Target, a bacterial DUF86 domain-containing protein (possibly a single domain of it): MELLQKLKLLEENISILENIKEHVKLEDITANKRYEWELRYGLFESIQIIIDVSCKVTSYYNLGNPKNYRECIELLGKFNYINASHIKKYISMIGLRNLLIHEYATIDSEKLYDFLNSIDDFKNFIEEIRSNI

Starting antibody Fv, heavy and light variable domains: VH: EVQLQESGPSLVKPSQTLSLTCSVTGDSITNHQLSWIRKFPGNKLEYMGYIPSPRNIFYHPSLKSRISITRDTSKNQYYLQLNSVTTEDTATYYCARDALYYWGQGTSVTVSS VL: DIVLTQSPATLSVTPGDSVSLSCRASQSALSFLHWYQQKSHESPRLLIKYASTLHSGIPSRFSGSGSGTDFTLSINSVETEDFGMYFCQQFWEKPLTFGGGTKLEIK

Predicted complex (target, then binder):
Amino acid sequence: MELLQKLKLLEENISILENIKEHVKLEDITANKRYEWELRYGLFESIQIIIDVSCKVTSYYNLGNPKNYRECIELLGKFNYINASHIKKYISMIGLRNLLIHEYATIDSEKLYDFLNSIDDFKNFIEEIRSNI
Amino acid sequence: EVQLQESGPSLVKPSQTLSLTCSVTGDSITNHQLSWIRKFPGNKLEYMGYIPSPRNIFYHPSLKSRISITRDTSKNQYYLQLNSVTTEDTATYYCARDALYYWGQGTSVTVSS
Amino acid sequence: DIVLTQSPATLSVTPGDSVSLSCRASQSALSFLHWYQQKSHESPRLLIKYASTLHSGIPSRFSGSGSGTDFTLSINSVETEDFGMYFCQQFWEKPLTFGGGTKLEIK
Repeated sequence: MELLQKLKLLEENISILENIKEHVKLEDITANKRYEWELRYGLFESIQIIIDVSCKVTSYYNLGNPKNYRECIELLGKFNYINASHIKKYISMIGLRNLLIHEYATIDSEKLYDFLNSIDDFKNFIEEIRSNI
Repeated sequence: EVQLQESGPSLVKPSQTLSLTCSVTGDSITNHQLSWIRKFPGNKLEYMGYIPSPRNIFYHPSLKSRISITRDTSKNQYYLQLNSVTTEDTATYYCARDALYYWGQGTSVTVSS
Repeated sequence: DIVLTQSPATLSVTPGDSVSLSCRASQSALSFLHWYQQKSHESPRLLIKYASTLHSGIPSRFSGSGSGTDFTLSINSVETEDFGMYFCQQFWEKPLTFGGGTKLEIK
């Protein structure tokens, strides 16, 4: 129940991010801080849901004792809850999440906008988890 | 490029076991989802099951008591076994990989006396 | 079980027409729905994933829309190579299920 609620929230976020990708241009992000905030938070929350789900599935099914977010994702791949060939992409999302929180002054608008190209990876995560829980 | 090829008998008698092989070329089956699907006369599709699954192989509930999906990574093959077949198991059987992104050509199986 | 009902069962069109195929779910599948095409004597192929995402290599005349219980596959300007069967499939709830199909045929 709680896992499915998190996946539903991620689906809602994906829908919003797709709308941004279709209707908001890079120029709008650089010119309007509200669009930038919207994009930043949407990406952050989506990645945080992926991390939270990964670690919760790991705990619920007793897959191991992960020491960090990366190990949660690695254990999911090891036990076939997600596609092992996608592990590297899901782990790279942790890096983006850390940039959004800790190094926010160093992310330019173009780099932030380019992360909209990761929406398909968010979709893959939902499908893979849902198929296996 | 990845190719999947089904092989096995085209005719099976009722109460016997249907055994099919999926041979995969162009890529390893290791770390990939491996599925079996069938299409009945009248164009109805059924997702029979897949491996690997975290806890178990996923099987369609109506088939759970008589289906087995297994693999041999050294031969790059995976297999379908369906026990106690009836005429209602007459269908075209497909193997597929990676959430049905890659499909085999299909093999027609008739269950008849 | 989520039952997927496709309509119409058969759709007769002339090349160049634009068409819409319906898939209705008995309960919400959210956006976890895929569309497949199967031409005569061929294997099915994936067209649309996650209700609206065009699969790599699929012509842009294909598009998908909808969520929840109502889904639509649209083909803008049907080409002769598009005739065949179309199936929807949901991944939200086990067992994974397919729709009954829509046959797209030449008028």

The site is mostly helical. It takes in target Leu4, Lys8 and Glu11 near the N-terminus, the C-terminal stretch from Lys123 onward, and a patch around Tyr61 and the Asn80–Tyr81 loop. The light chain initially faces the two terminal segments, while the heavy chain reaches the loop patch and Ser131.

Numbering runs sequentially along each chain and follows no antibody scheme. Antibody residues are marked heavy or light, and unmarked residues belong to the target. All structures and binding effects described here are computational predictions, and none has been measured. Each mutant is built on and compared with the current lead, initially the starting Fv.

## Mutant 1

Light Tyr50→His with light Thr53→Val ranks worse. In the lead, both CDR-L2 residues engage target Lys123, the tyrosine by packing and the threonine by a hydrogen bond. Valine resembles threonine in shape but lacks its hydroxyl, which may matter here. The mutant has no reliable pose, however, and the two effects cannot be separated.

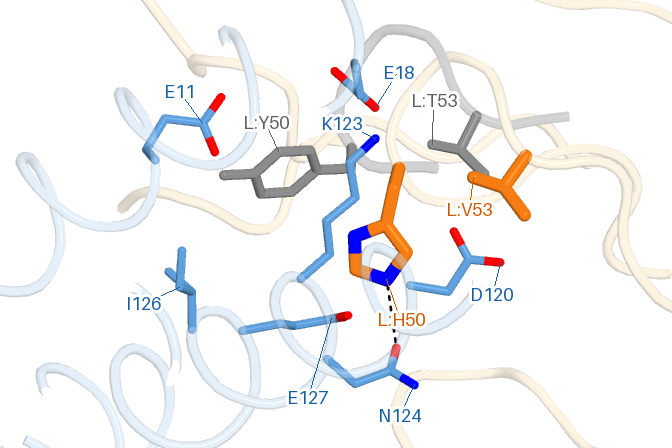
Light Tyr50→His and light Thr53→Val near target Lys123, Ile126 and Glu127, with old side chains in gray, new ones in orange and target residues in blue. Here and below, any dashes link polar atoms that lie close in one sampled model; a bond that most other predictions lack is treated as absent in the text.

## Mutant 2

Light Leu30→Phe also ranks worse. The CDR-L1 leucine rests against target Lys8 and Glu11, whose side chains offer aliphatic stems beneath their charged tips. A rigid ring may fit this surface less well, although the modelled complex is too uncertain to show it.

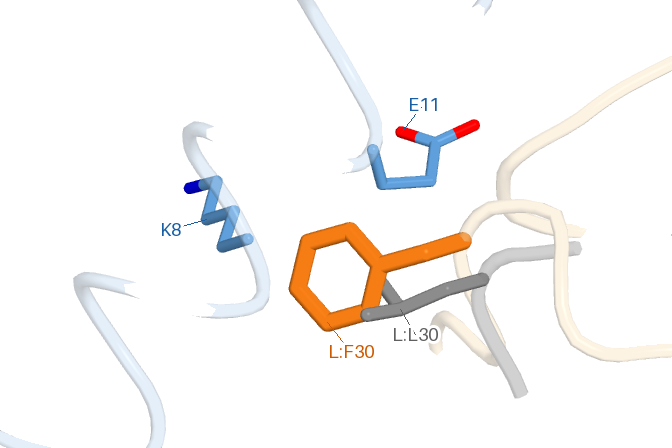
Light Leu30→Phe beside target Lys8 and Glu11.

## Mutant 3

Combining heavy Tyr50→Ser with light Leu30→Asn gives a worse-ranking design. Serine is probably too short to make the hydrogen bond from heavy Tyr50 to the target Ser131 backbone, and asparagine puts a polar amide where leucine packs on Lys8 and Glu11. Either could be responsible, and no dependable pose emerges.

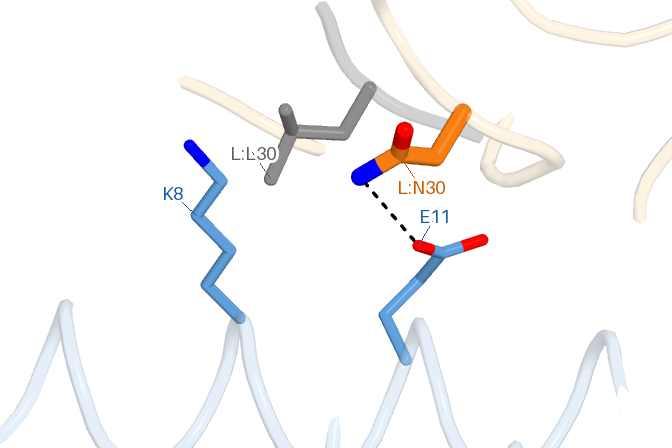
Light Leu30→Asn with target Lys8 and Glu11.

## Mutant 4

Heavy Tyr50→Thr together with light Ser31→Phe ranks worse than the lead. Light Ser31 packs against target Glu11 and hydrogen-bonds to it through both backbone and hydroxyl. Phenylalanine removes that hydroxyl and adds bulk beside the carboxylate, while threonine again shortens heavy position 50. The mutant's placement is uncertain, so neither explanation is confirmed.

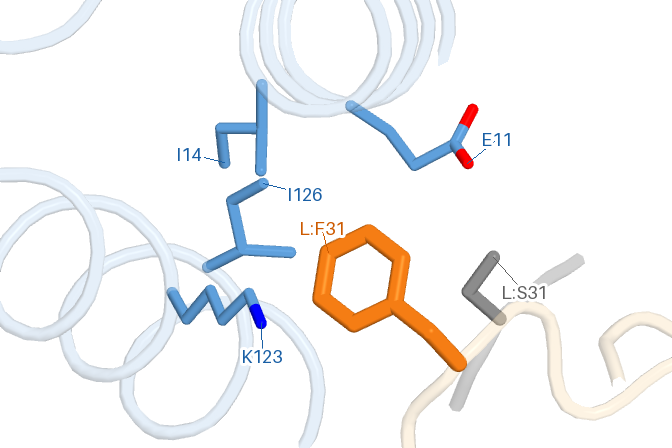
Light Ser31→Phe near target Glu11, Ile14 and Ile126.

## Mutant 5

With light Phe91→Asn and light Trp92→Gln, the design ranks far worse. In the lead's CDR-L3, the phenylalanine lies against target Glu127, while the tryptophan packs on Lys8 and Arg130 and hydrogen-bonds to Arg130 through its backbone. The model finds no convincing pose for the mutant. Small amides plausibly cannot replace the broad surfaces these rings present to long charged side chains.

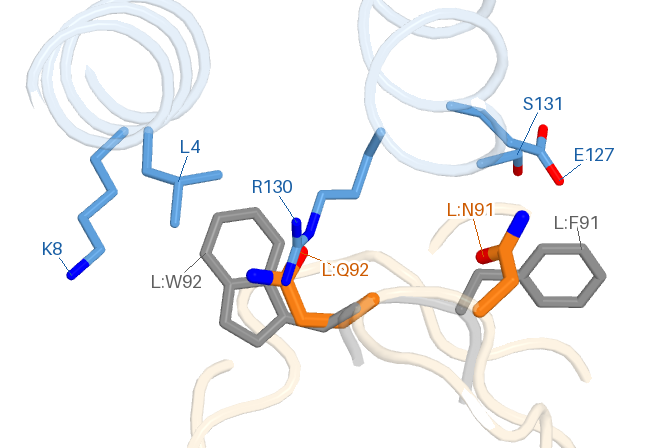
Light Phe91→Asn and light Trp92→Gln, laid onto the earlier design's pose, with target Lys8, Glu127 and Arg130.

## Mutant 6

Light Trp92→Phe alone ranks far worse. The position stays aromatic and keeps its backbone groups, yet the complex is no longer predicted with confidence. This suggests that the larger indole is needed to span target Lys8 and Arg130, perhaps helped by its stronger attraction to cations.

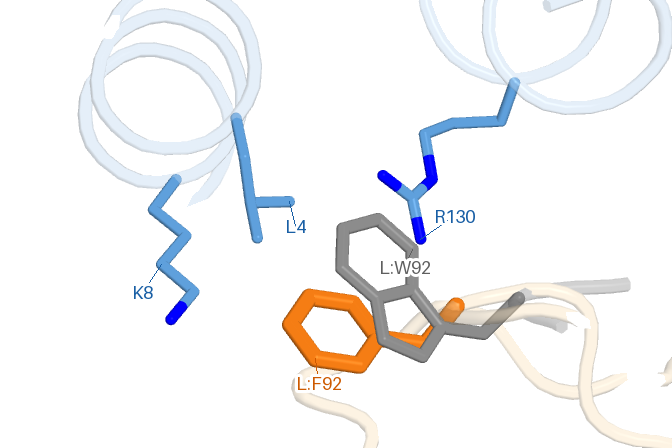
Light Trp92→Phe among target Leu4, Lys8 and Arg130.

## Mutant 7

The pair light Ser31→Asn and light Glu93→Arg ranks far worse. Asparagine may disturb the close hydrogen bonding between light Ser31 and target Glu11. Light Glu93 only grazes Arg130, but reversing its charge could introduce repulsion there. With no trustworthy pose and neither substitution tested alone, the cause remains open.

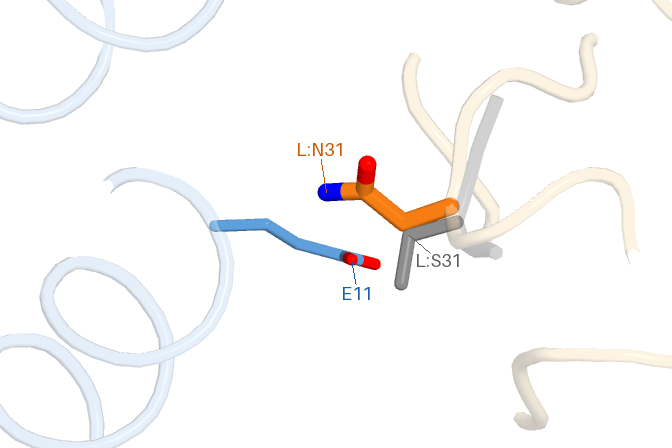
Light Ser31→Asn, superimposed on the earlier design's pose, beside target Glu11.

## Mutant 8

Heavy Pro54→Phe produces a far worse ranking. The CDR-H2 proline sits against target Asn80 and Tyr81. Phenylalanine is much larger and releases the backbone restraint that proline imposes, so crowding and a change in loop shape are both possible. The predicted structure is too uncertain to distinguish them.

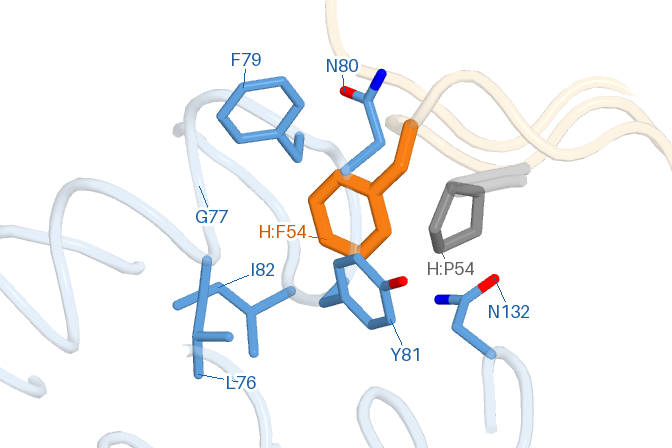
Heavy Pro54→Phe, laid onto the earlier design's pose, near target Phe79, Asn80 and Tyr81.

## Mutant 9

Light Tyr50→Asp ranks far worse, and no reliable pose is obtained. Tyrosine packs on target Lys123, so an acid might seem a natural partner for that lysine. However, Glu11 and Glu127 are also nearby, and a short carboxylate probably gives up packing while placing negative charge near theirs.

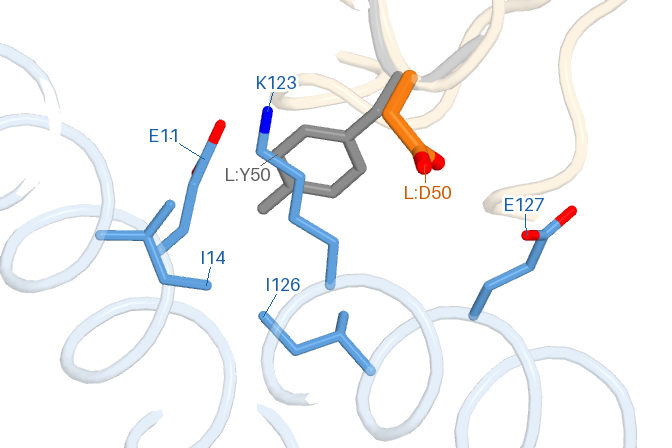
Light Tyr50→Asp, superimposed on the earlier design's pose, with target Glu11, Lys123 and Glu127.

## Mutant 10

Light Phe32→Leu ranks far better and becomes the current lead. Phenylalanine packs on target Ile126, whereas leucine packs on both Ile126 and Arg130. The heavy chain adjusts too: heavy Tyr101 in CDR-H3 gains packing and a hydrogen bond with Glu127, and heavy Asn31 trades its contact with Ala84 for a backbone hydrogen bond to Asn80. The bond from heavy Tyr50 to Ser131 is lost, so it appears dispensable. The smaller, more flexible side chain probably lets the whole Fv seat better against the C-terminal helix.

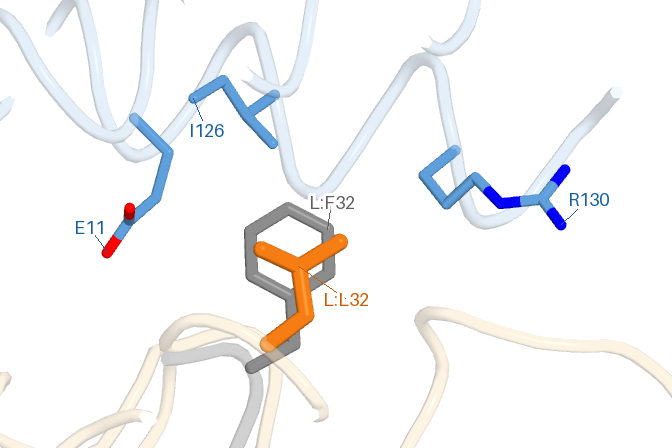
Light Phe32→Leu with target Glu11, Ile126 and Arg130.

## Mutant 11

Heavy Arg55→Trp ranks about the same, and the lead is unchanged. Arginine now hydrogen-bonds to the backbone of target Tyr61 and Asn62, while tryptophan packs on Phe79 instead. Heavy Pro54 loses its own contact with Phe79, and heavy Tyr50 packs on Ser131 and regains its bond to that backbone. The gains and losses appear to cancel.

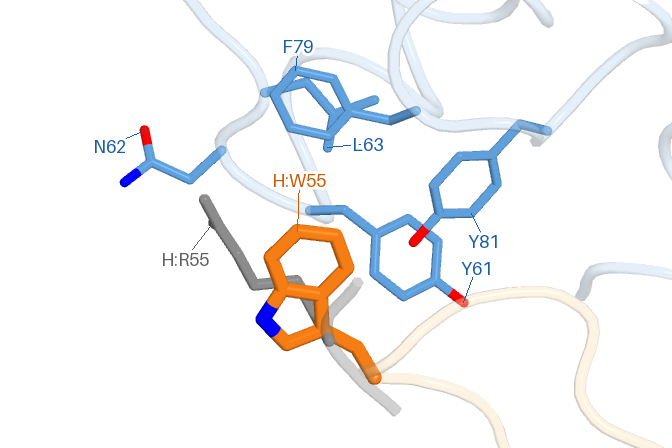
Heavy Arg55→Trp near target Tyr61, Asn62 and Phe79.

## Mutant 12

Light Leu30→Ile ranks far worse. The lead's leucine still packs on target Lys8 and Glu11, but its isomer yields no well-defined complex. Size and hydrophobicity are essentially unchanged, which points to shape. Branching next to the backbone may spoil the fit or alter CDR-L1, though no contacts are available to confirm this.

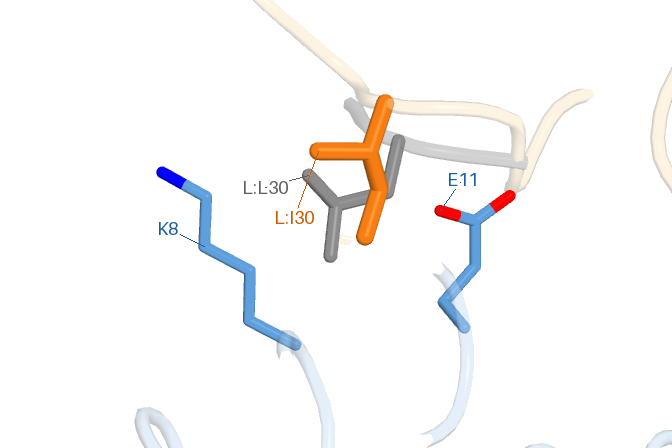
Light Leu30→Ile beside target Lys8 and Glu11.

## Mutant 13

Heavy Gln33→Lys with heavy Pro52→Lys ranks better, and both substitutions are carried forward. Heavy Lys33 keeps the glutamine's hydrogen bond to the target Ser131 backbone. Heavy Pro52 only brushes Asn132, whereas heavy Lys52 packs on Tyr81 and Asn132 and hydrogen-bonds to Asn132 and to the backbone of Phe79 and Asn80. Lysine suits such a spot, with a long stem for packing and an amine for backbone carbonyls.

Nearby, heavy His32 gains a bond to Asn80, and heavy Asn31 and heavy Arg55 pack on Phe79 and Asn62, respectively. Some packing is lost at heavy Pro54, heavy Tyr101 and light Ser31. The larger contact change is at heavy position 52, but the improvement can be assigned only to the pair.

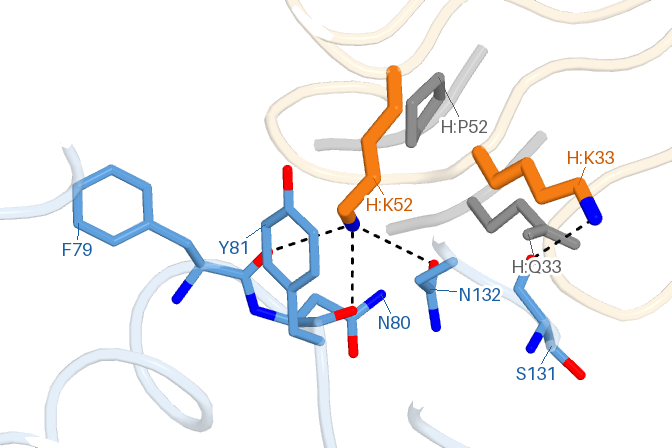
Heavy Gln33→Lys and heavy Pro52→Lys with target Phe79, Asn80, Tyr81, Ser131 and Asn132.

## Mutant 14

Heavy Asn56→Arg plus light Phe91→Glu ranks far worse. In the lead, heavy Asn56 packs on target Tyr61 and hydrogen-bonds to Tyr81 and the Asn132 backbone, an arrangement that arginine may be too long to keep. Light Phe91 covers Glu127 and Arg130, and glutamate would replace that packing with a negative charge beside Glu127. The mutant cannot be placed with confidence, so both explanations are tentative.

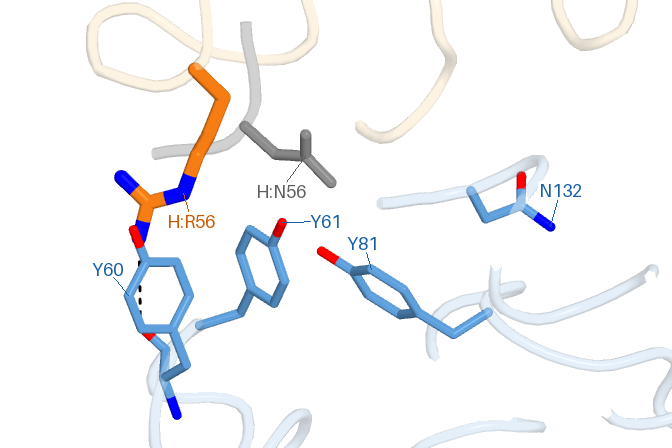
Heavy Asn56→Arg near target Tyr61, Tyr81 and Asn132.

## Mutant 15

The combination of heavy Lys52→Leu and light Leu30→Phe ranks far worse. Heavy Leu52 still packs on target Tyr81 and Asn132 but makes none of the lysine's hydrogen bonds. Light Phe30 touches Glu11 and no longer Lys8. Hydrogen bonds are also lost from heavy His32 to Asn80, heavy Tyr101 to Glu127 and light Ser31 to Glu11, while light Tyr50 gains packing on Glu127. The missing amine probably contributes, but light Leu30→Phe is already unfavorable alone in mutant 2.

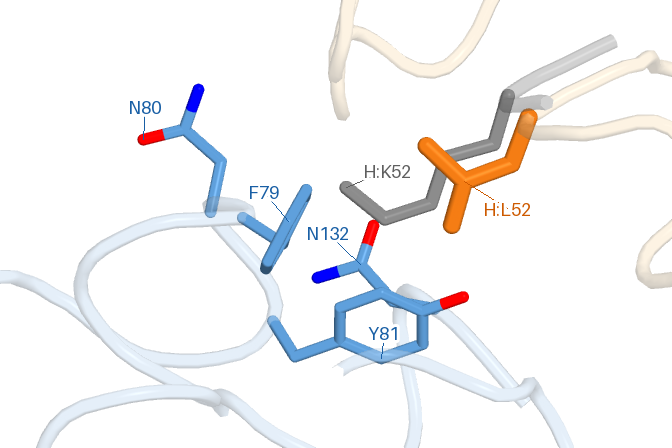
Heavy Lys52→Leu with target Phe79, Asn80, Tyr81 and Asn132.

## Mutant 16

Light Leu30→Trp with light His34→Asn ranks worse. Tryptophan keeps the packing on target Lys8 and Glu11 and extends it to Glu12, but asparagine makes no stable target contact where histidine packs on Glu127. Light Tyr50 loses packing on Ile126 and gains it on Glu127. As in mutant 15, light Ser31 and heavy Tyr101 lose hydrogen bonds to Glu11 and Glu127. Both mutants carry a ring at light position 30, hinting that bulk there unsettles these bonds, although each has a second substitution.

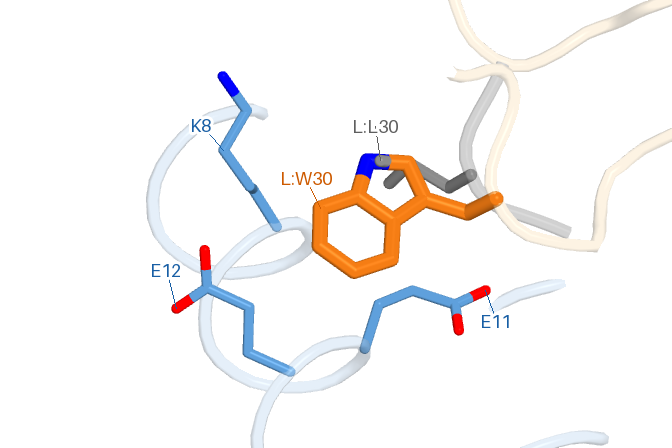
Light Leu30→Trp beside target Lys8, Glu11 and Glu12.

## Mutant 17

Light Tyr50→Gln ranks better and is adopted as the lead. Tyrosine at this stage hydrogen-bonds to target Glu11 and packs on Lys123 and Ile126. Glutamine instead bonds to the Lys123 backbone and packs on Lys123 and Glu127, while light Lys49 loses its contact with Glu127. A neutral, flexible amide may reach the helix backbone in a way that the shorter aspartate or rigid histidine cannot. Those residues were tested on the starting Fv, however, and histidine only alongside another substitution.

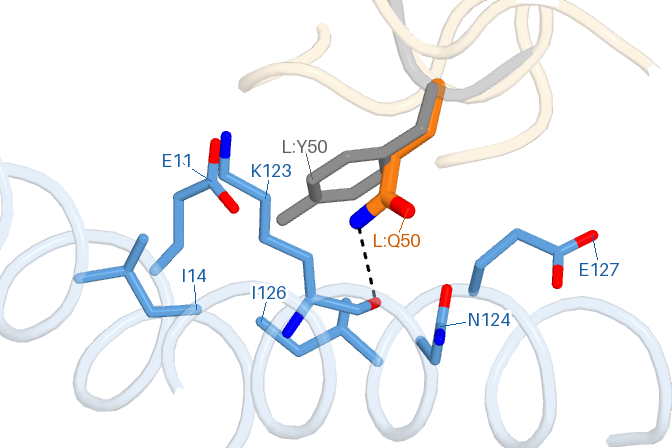
Light Tyr50→Gln with target Glu11, Lys123, Ile126 and Glu127.

## Final design and site preferences

The best design overall is mutant 17: VH: EVQLQESGPSLVKPSQTLSLTCSVTGDSITNHKLSWIRKFPGNKLEYMGYIKSPRNIFYHPSLKSRISITRDTSKNQYYLQLNSVTTEDTATYYCARDALYYWGQGTSVTVSS VL: DIVLTQSPATLSVTPGDSVSLSCRASQSALSLLHWYQQKSHESPRLLIKQASTLHSGIPSRFSGSGSGTDFTLSINSVETEDFGMYFCQQFWEKPLTFGGGTKLEIK

It carries heavy Gln33→Lys, heavy Pro52→Lys, light Phe32→Leu and light Tyr50→Gln. It ranks far better than the starting Fv, and its interface is predicted with confidence.

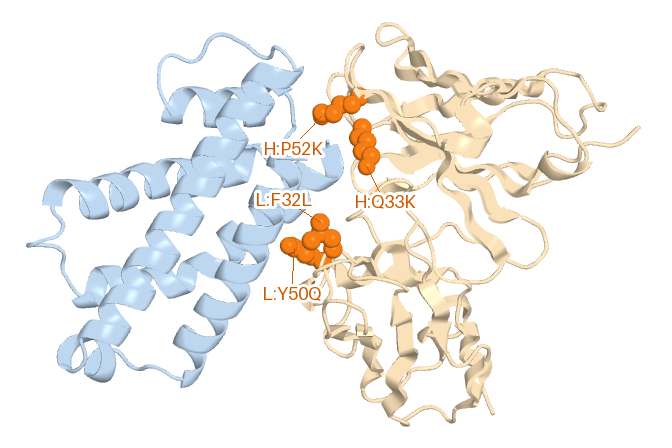
The final complex, with the target in pale blue, the antibody in pale orange and the side chains that differ from the start as orange spheres.

On the light chain, the predictions favor closely fitted packing against the target's long, mostly charged side chains. Light Leu30 lies on Lys8 and Glu11, light Leu32 on Ile126 and Arg130, and light Trp92 across Leu4, Lys8 and Arg130. Light Phe91 covers Glu127 and Arg130, and light Ser31 hydrogen-bonds to Glu11, although these two were changed only in paired mutants. Light position 50 does best with a neutral glutamine that reaches the Lys123 backbone.

On the heavy chain, the predictions favor hydrogen-bond donors directed at the target's loop and C-terminal end. Heavy Lys52 bridges the Phe79–Asn80 backbone and Asn132, heavy Lys33 binds the Ser131 backbone, and heavy Asn56 links Tyr81 and Asn132. Heavy His32 and heavy Tyr101 add bonds to Asn80 and Glu127. Heavy position 55 accepts either arginine or tryptophan.

The predictions argue against aromatic or β-branched residues at light position 30, phenylalanine at light positions 32 and 92, aspartate at light position 50, and a bulky replacement for heavy Pro54. Less certainly, they disfavor an acid at light position 91 and removal of the amine at heavy position 52. Across the site, predicted binding appears to depend more on side-chain shape and well-placed hydrogen bonds than on added bulk.